# Mutating a minibinder against Hypoxic response protein 1

The target is Hypoxic response protein 1 from Bacillota, or possibly a single domain of it.

Target sequence: MKVRDIMTTSVVSLSVEDTVVKAASIMKEHNVGSVPVCQGSNVVGIITDRDITLKSVASGVNSNSQNVREVMSSDPALGSPDMSLDDASRMMSEQQIRRLPIVENQQLVGIIALGDLAVQPKSDEKAGNALSNISQQSPQQ

Starting design, an 82-residue minibinder: SEEESYQRMVGNLLPYFANQFRRYLRRDLGITATVDEVLAFFDEELDNVPRLIEILERAGFDEEDQANLIHLLRYYRAVRQQ

Structure prediction before any mutation:
């Protein structure tokens, strides 16, 4: 199973010219802590709620007039659609990121969240059903 | 195989949550713990999920993170017992 099989393809993003206030509004509306930033169709960065707190609010700059380009991280961790879920989970864990933008030829094609990975392993639902049948038949160990 | 891939993925995701909990322990309680010590603690607390949820809430885990962590811990326990 690859990232392309489970990624979200309808991705909300920002332009580099968008305001920090618009970024915060998207974060609130979609309940997310980070948003990809694009120039045209190319991903050029990511902006986080931590970026806004530290680089806009704490710095006393007017968020209404500040562009996301000035606040964003311009070297974001990026995944590809062909990554295995194993590789994506390793990157996200090592870099402590909750949402990984997925790019193909520098273009944003999707996003994968930690929760999308976390729900893929089936704990005991199918195995539990099989074991329940065996238990009713008095299985031998 | 797909099962081995899932086991590696879980092995990557559990440290993510363990590190979040380690930051809580250090910040709020002054406790230093390893990832493995935190995961062992989480495994013990799986026997009392309501208490684990209360602990995770104090640690700043939202409902989605709580559910994801508990799901991964149950998968991890089931794999180790095979």
């Amino acid at each position: 199973m690859k990232v392309r099989d489970i990624m979200t393809t309808s991705v909300v993003s920002l332009s580099v010219e968008d305001t920090v206030v618009k970024a915060a509004s998207i974060m609130k509306e979609h309940n997310v802590g980070s948003v990809p930033v694009c120039q045209g169709s190319n991903v050029v960065g990511i902006i986080t709620d931590r970026d806004i707190t530290l680089k806009s609010v704490a710095s006393g700059v007017n968020s209404n007039s500040q562009n996301v380009r000035e606040v964003m991280s311009s070297d974001p961790a990026l995944g590809s659609p062909d990554m295995s879920l194993d590789d994506a989970s390793r990157m996200m864990s090592e870099q402590q990121i909750r949402r990984l933008p997925i790019v193909e030829n520098q273009q944003l094609v999707g996003i994968i969240a930690l929760g999308d990975l976390a729900v893929q392993p089936k704990s005991d639902e199918k195995a539990g059903n099989a074991l329940s049948n065996i238990s009713q038949q008095s299985p031998q160990q | 195989s797909e099962e081995e891939s899932y086991q590696r993925m879980v092995g990557n995701l559990l440290p993510y949550f363990a590190n979040q909990f380690r930051r809580y322990l250090r910040r709020d309680l002054g406790i230093t713990a390893t990832v493995d010590e935190v995961l062992a603690f989480f495994d013990e607390e799986l026997d009392n999920v309501p208490r684990l949820i209360e602990i995770l809430e104090r640690a700043g885990f939202d409902e989605e993170d709580q559910a994801n962590l508990i799901h991964l811990l149950r998968y991890y326990r089931a794999v180790r017992q095979q």

The site spans a helical stretch of the target from L85 to S93, a loop carrying Q96 and R98, and a partly hydrophobic patch from L114 to S123. The binder meets it with helices 1 and 4. All structures and binding effects described here are computed, not measured.

Each step makes one mutation in the template, meaning the best binder design so far.

## Step 1: Y6→D

Y6, early in helix 1, rests against the target's Q120 and P121. With aspartate in its place, the design is expected to be a weaker binder. D6 touches only P121, and the pose shifts: the binder's M9 takes up Q120, while its Y16 and Q20 gain hydrogen bonds to the target's Q96. A short, charged side chain probably covers this uncharged surface less well than a ring.

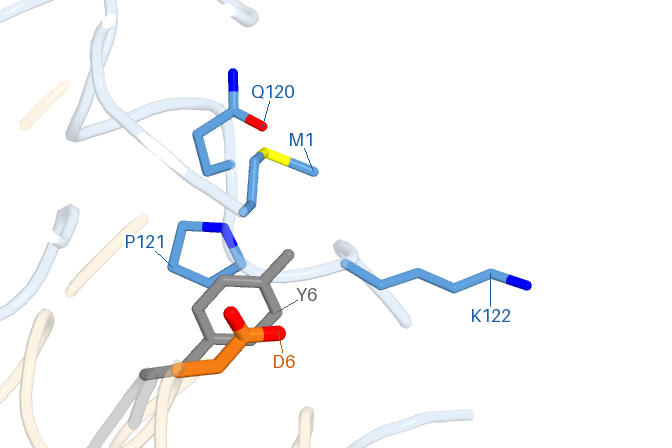
Y6→D beside the target's Q120, P121 and K122, with the old side chain in gray, the new one in orange and target residues in blue. Each close-up shows one of several predicted models, with close polar atoms joined by dashes; the text goes by what most predictions agree on, which may be fewer bonds.

## Step 2: Y76→S

Y76 sits in helix 4 and has no steady contact with the target. Serine here is predicted to diminish binding sharply, and no reliable pose emerges. The contacts do not explain why.

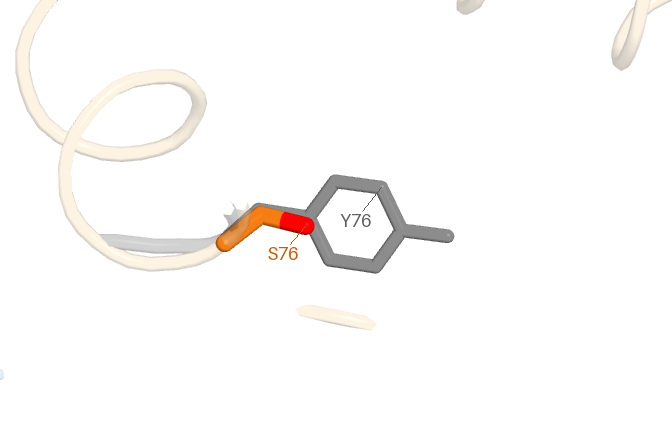
Y76→S overlaid on the template's pose, with no target residue near enough to draw.

## Step 3: R23→K

R23 in helix 1 hydrogen-bonds to the target's Q96. The lysine variant is expected to be a much weaker binder, and it cannot be placed with confidence. Lysine keeps the charge, so arginine's reach and broader hydrogen-bonding group may be what matter in this template.

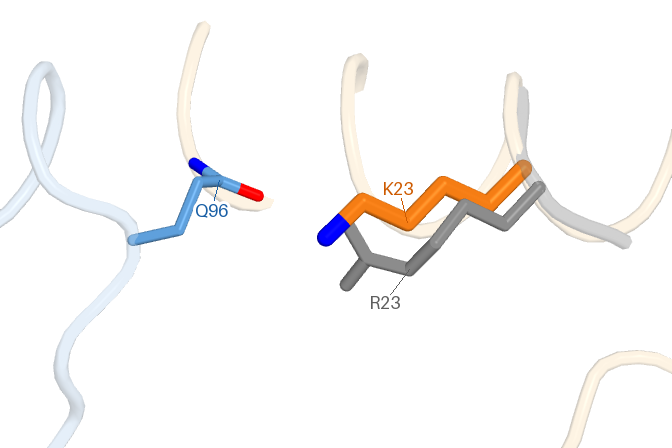
R23→K and the target's Q96.

## Step 4: R8→I

R8, also in helix 1, lies against the target's D86 and forms a salt bridge with it. Swapping in isoleucine is predicted to diminish binding greatly, leaving the pose uncertain. A hydrocarbon side chain cannot pair with the acid, which is the likely cost.

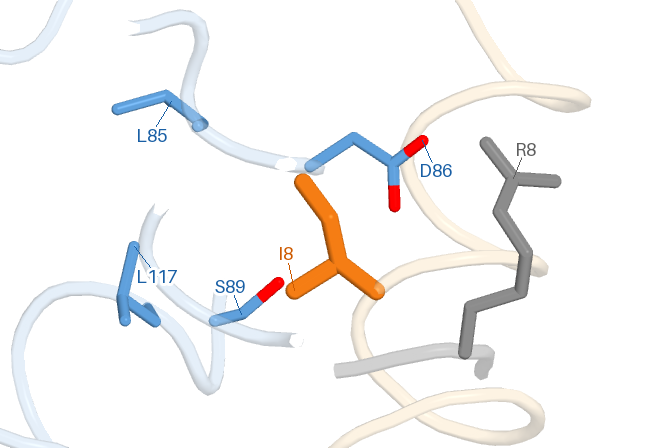
R8→I near the target's L85, D86, S89 and L117.

## Step 5: A78→G

A78, late in helix 4, only grazes the target's D124. Glycine yields what is expected to be a far weaker binder, with no dependable pose. There is little contact to lose, so glycine's tendency to loosen helices is a more plausible cause.

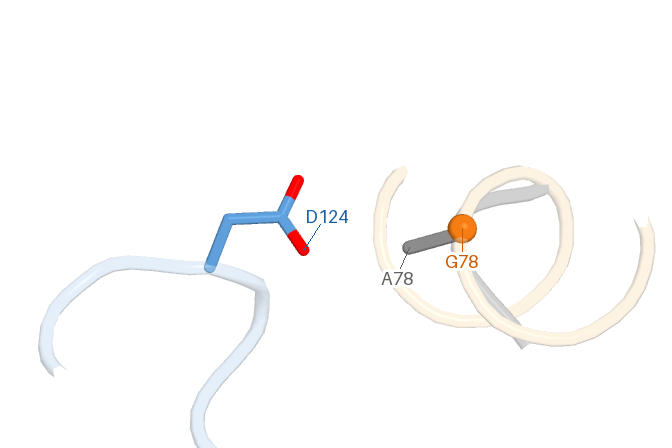
A78→G overlaid on the template's pose, next to the target's D124.

## Step 6: P15→E

P15 lies within helix 1 and just brushes the target's S93. Glutamate is predicted to boost binding substantially, and this variant becomes the template.

E15 brushes S93 just as lightly, and the binder's Y6 even loses its contact with the target's Q120, so new contacts cannot account for the gain. Proline lacks the backbone NH that a helix needs for hydrogen bonding. Replacing it probably steadies the helix that presents the binder's N12, L13 and Y16.

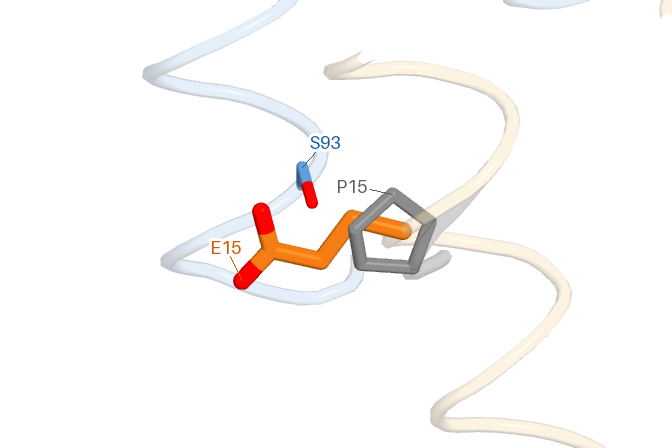
P15→E beside the target's S93.

## Step 7: Y75→M

From helix 4, Y75 lies across the target's P121, K122 and S123. The methionine version is expected to be a weaker binder.

M75 finds no steady contact, and the pose moves. The binder's M9, V10 and H71 all let go of the target's P121, while its Y6 settles onto P121 and K122. A flat ring seems to hold this end of the interface together better than a flexible chain.

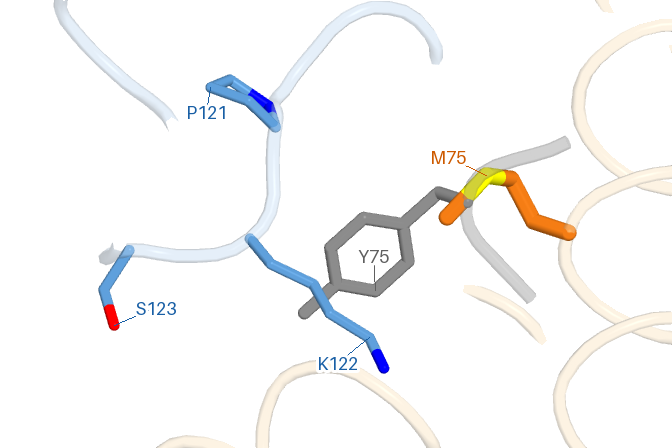
Y75→M with the target's P121, K122 and S123.

## Step 8: Y16→S

Y16 in helix 1 nestles against the target's S93, Q96 and L114, and its backbone hydrogen-bonds to S93. Cutting it down to serine is predicted to diminish binding severely. No trustworthy pose remains, probably because serine is too small to span the surface the ring covers.

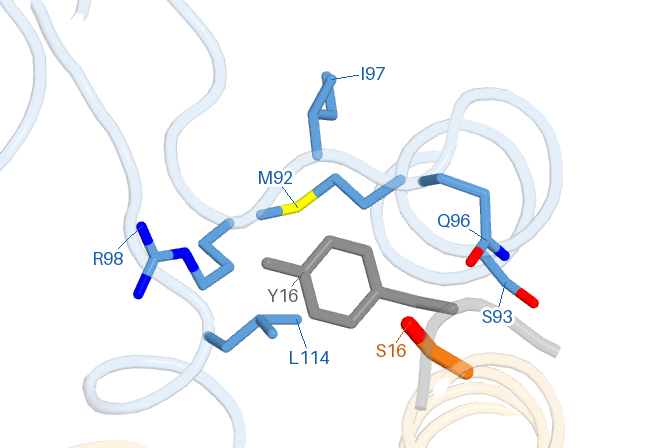
Y16→S among the target's M92, S93, Q96, I97, R98 and L114.

## Step 9: E64→K

E64 in helix 4 makes only glancing contact with the target's G115. Reversing its charge is expected to give a weaker binder. K64 has no steady partner, and the contacts say little about the reason. One possibility is that a positive charge is unwelcome beside the binder's D65, which pairs with the target's R98.

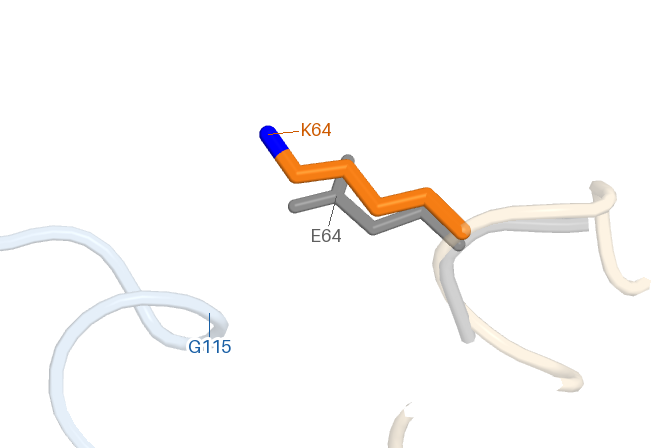
E64→K near the target's G115.

## Step 10: Q81→N

Q81, at the tail of helix 4, has no lasting contact with the target. Shortening it to asparagine leaves predicted binding about the same. N81 has no partner either, as fits a conservative swap outside the interface. The template keeps Q81.

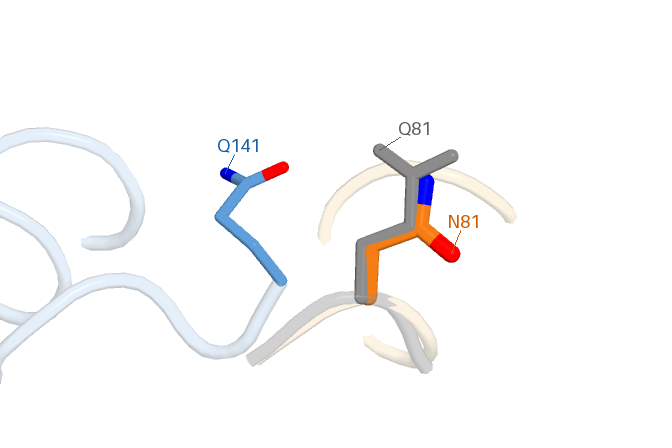
Q81→N and the target's Q141.

## Step 11: Y16→G

This mutation removes the whole side chain of Y16, which covers the target's S93, Q96 and L114. The result is expected to be a much weaker binder.

In a shifted pose, the G16 backbone hydrogen-bonds to the target's S93 and Q96, but the ring's packing is gone. The binder's L13 also loses the target's A118, although its H71 gains a hydrogen bond to that residue's backbone and its Y6 gains contact with the target's P121. Together with the serine result, this suggests that position 16 needs bulk, for which backbone bonds are no substitute.

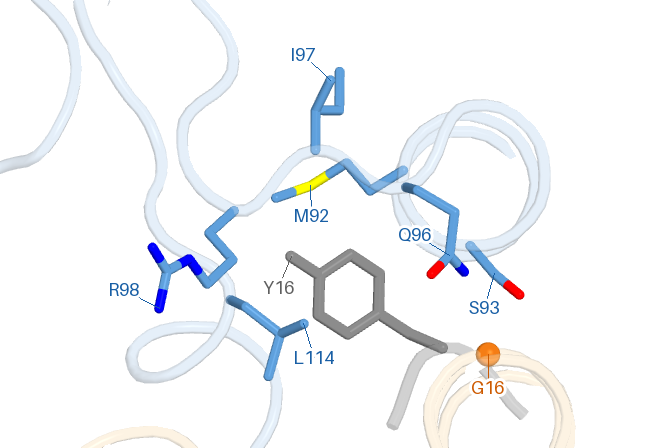
Y16→G surrounded by the target's M92, S93, Q96, I97, R98 and L114.

## Step 12: Q20→T

In the current template, Q20 of helix 1 hydrogen-bonds to the target's Q96. Predicted binding is essentially unchanged with threonine. The shorter T20 hardly reaches Q96, so that bond appears to contribute little, perhaps because water can satisfy both amides. Q20 stays.

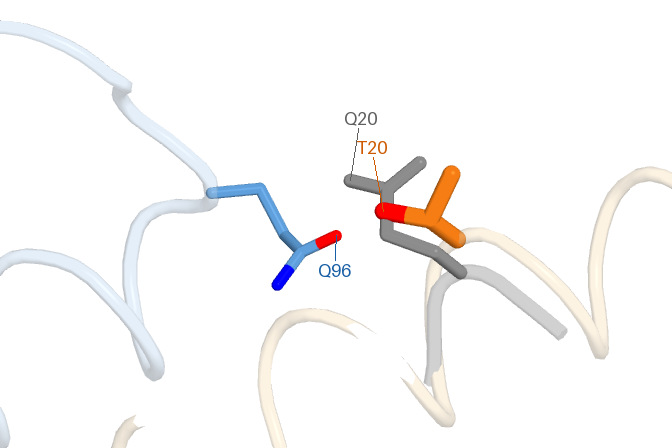
Q20→T facing the target's Q96.

## Step 13: L13→Y

L13 in helix 1 sits at the center of the interface, against the target's S89, L114, L117 and A118. Tyrosine is predicted to diminish binding drastically, and the complex has no convincing pose. This mostly hydrophobic spot probably fits leucine closely, with no room for a larger ring and its polar hydroxyl.

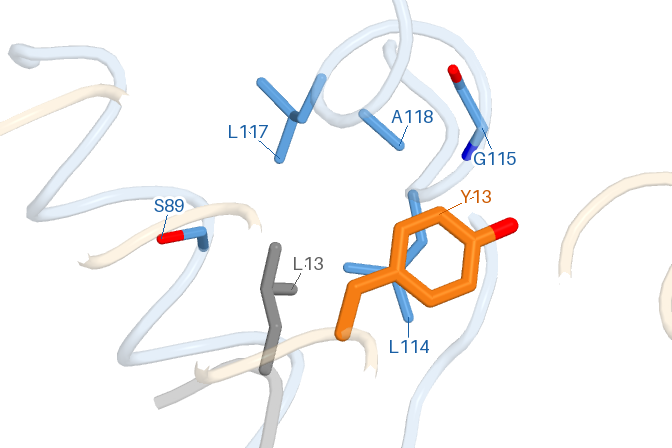
L13→Y amid the target's S89, L114, G115, L117 and A118.

## Step 14: N12→R

N12 in helix 1 hydrogen-bonds to the target's S89 and D86 backbone, and leans on S89 and R90. Its own backbone bonds to the target's S93. With arginine, the design is expected to be a far weaker binder.

R12 keeps the packing and the S93 bond, and adds a salt bridge to D86. However, it gives up asparagine's side-chain hydrogen bonds and brings a positive charge close to the target's R90. Those costs likely outweigh the new ion pair.

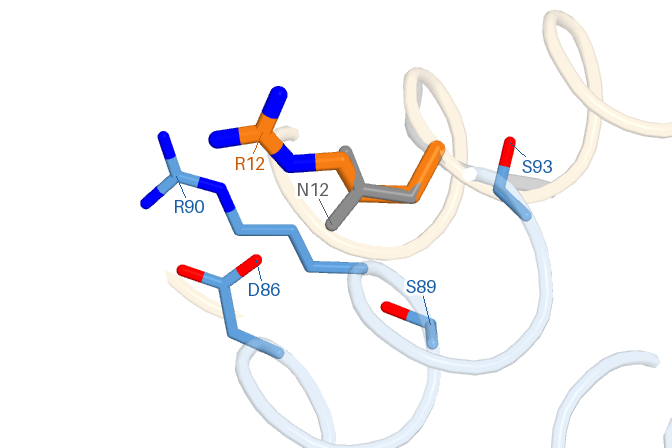
N12→R with the target's D86, S89, R90 and S93.

## Step 15: Y76→S

Y76 still has no steady target contact, and serine is now tried in the template carrying E15. This time it is predicted to boost binding, and the variant becomes the template.

S76 makes no steady contact either, so the interface offers no explanation. The only sequence difference from step 2 is P15→E, which suggests that this mutation's effect depends on the rest of the binder.

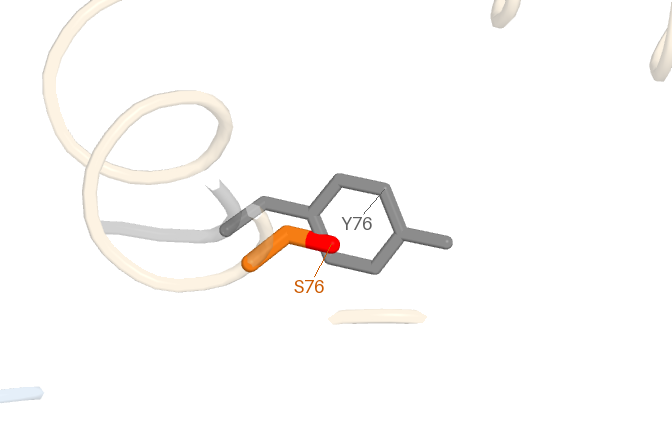
Y76→S, with no target residue close enough to show.

## Step 16: R74→S

R74 in helix 4 skims Q140, near the end of the target chain. Serine makes no appreciable difference to predicted binding. S74 has no steady contact, implying that the original touch adds little. The template retains R74.

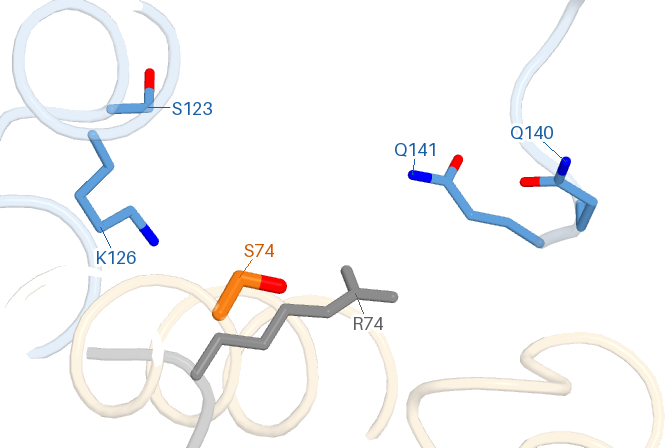
R74→S near the target's S123, K126, Q140 and Q141.

## Step 17: R74→K

Next, R74, with its faint contact to the target's Q140, becomes lysine. The variant is expected to bind about as well as the template, and is not carried forward. K74 grazes the target's S123, and the binder's R23 comes to rest on the target's Q96. With serine also tolerated, neither length nor charge seems important at position 74.

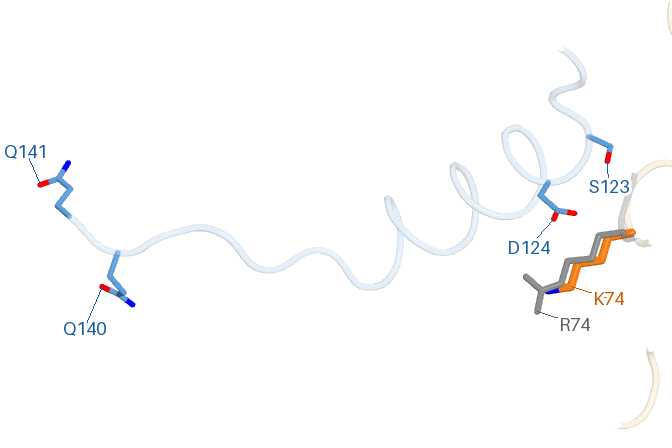
R74→K near the target's S123, D124, Q140 and Q141.

## Step 18: E15→T

E15 in helix 1 touches the target's S93 only lightly. Predicted binding holds level with threonine, which makes the same slight contact. This supports the idea that step 6 helped by removing proline, and that glutamate's charge is incidental. E15 remains in the template.

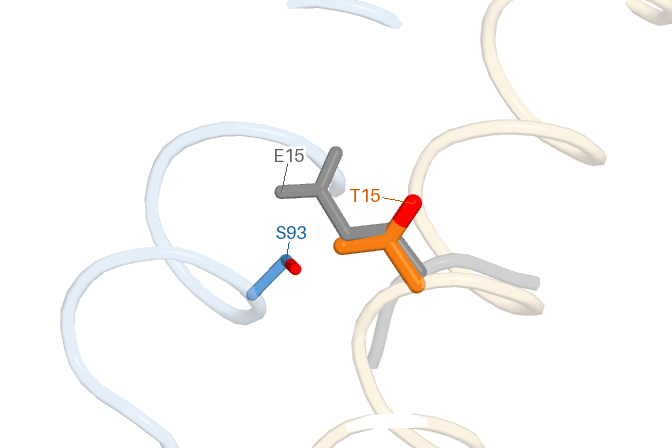
E15→T beside the target's S93.

## Step 19: F17→L

F17 in helix 1 presses against the target's L114. Replacing it with leucine is predicted to diminish binding.

L17 scarcely reaches L114. The binder's Y16 picks up the target's I97 and R98, and its Y6 picks up P121, while its Q20 loses the bond to the target's Q96. Hydrophobicity alone seems insufficient here without the ring's reach.

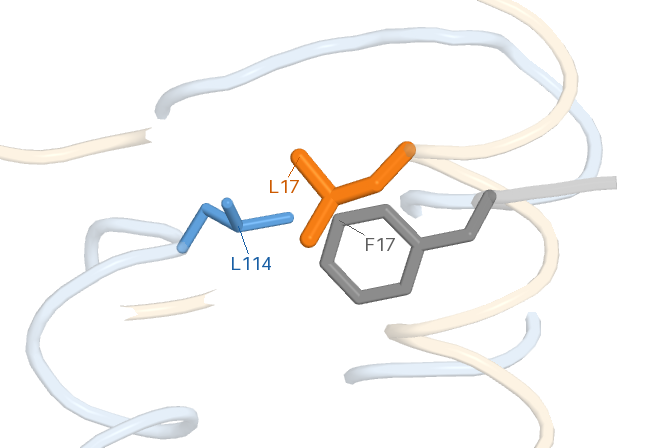
F17→L and the target's L114.

## The design with P15→E and Y76→S

The best design overall comes from step 15 and carries P15→E and Y76→S. It is expected to be a much stronger binder than the starting design, and its interface is modelled with confidence. Neither mutation adds a steady target contact of its own.

Final sequence: SEEESYQRMVGNLLEYFANQFRRYLRRDLGITATVDEVLAFFDEELDNVPRLIEILERAGFDEEDQANLIHLLRYSRAVRQQ

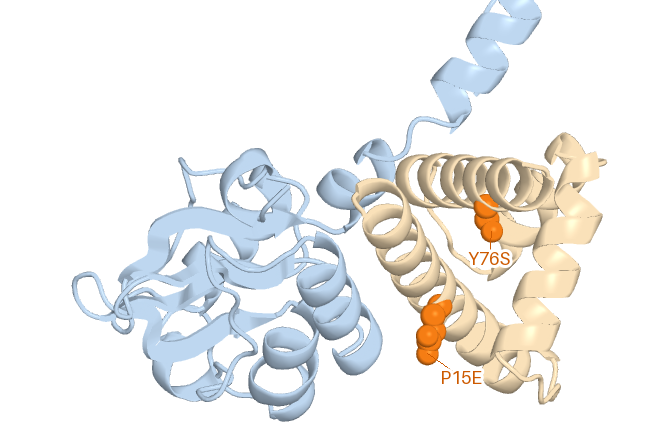
The final complex, with the target in pale blue, the binder in pale orange and the mutated side chains as orange spheres.

## What this target wants from a binder

The predictions favor a hydrophobic center on helix 1: leucine at binder position 13 against the target's L114, L117 and A118, a large ring at 16 over S93, Q96 and L114, and phenylalanine at 17 reaching L114. They also favor tyrosines at binder positions 6 and 75, around the target's Q120 to S123.

Along the polar edge, they favor arginine at binder position 8 for the target's D86, and a compact, neutral asparagine at 12 for its S89 and D86 backbone. Arginine is preferred to lysine at 23 in the starting design, although its bond to the target's Q96 is absent from the final model. The binder's M9, V10, D65, N68, H71 and L72 complete the modelled interface, but remain untested.

The things to avoid, by these predictions, are proline at binder position 15, tyrosine at 13, smaller side chains at 16 or 17, positive charge at 12 or 64, and glycine at 78. Positions 20, 74 and 81 tolerate the swaps tried, while serine at 76 is favored only with the proline at 15 replaced.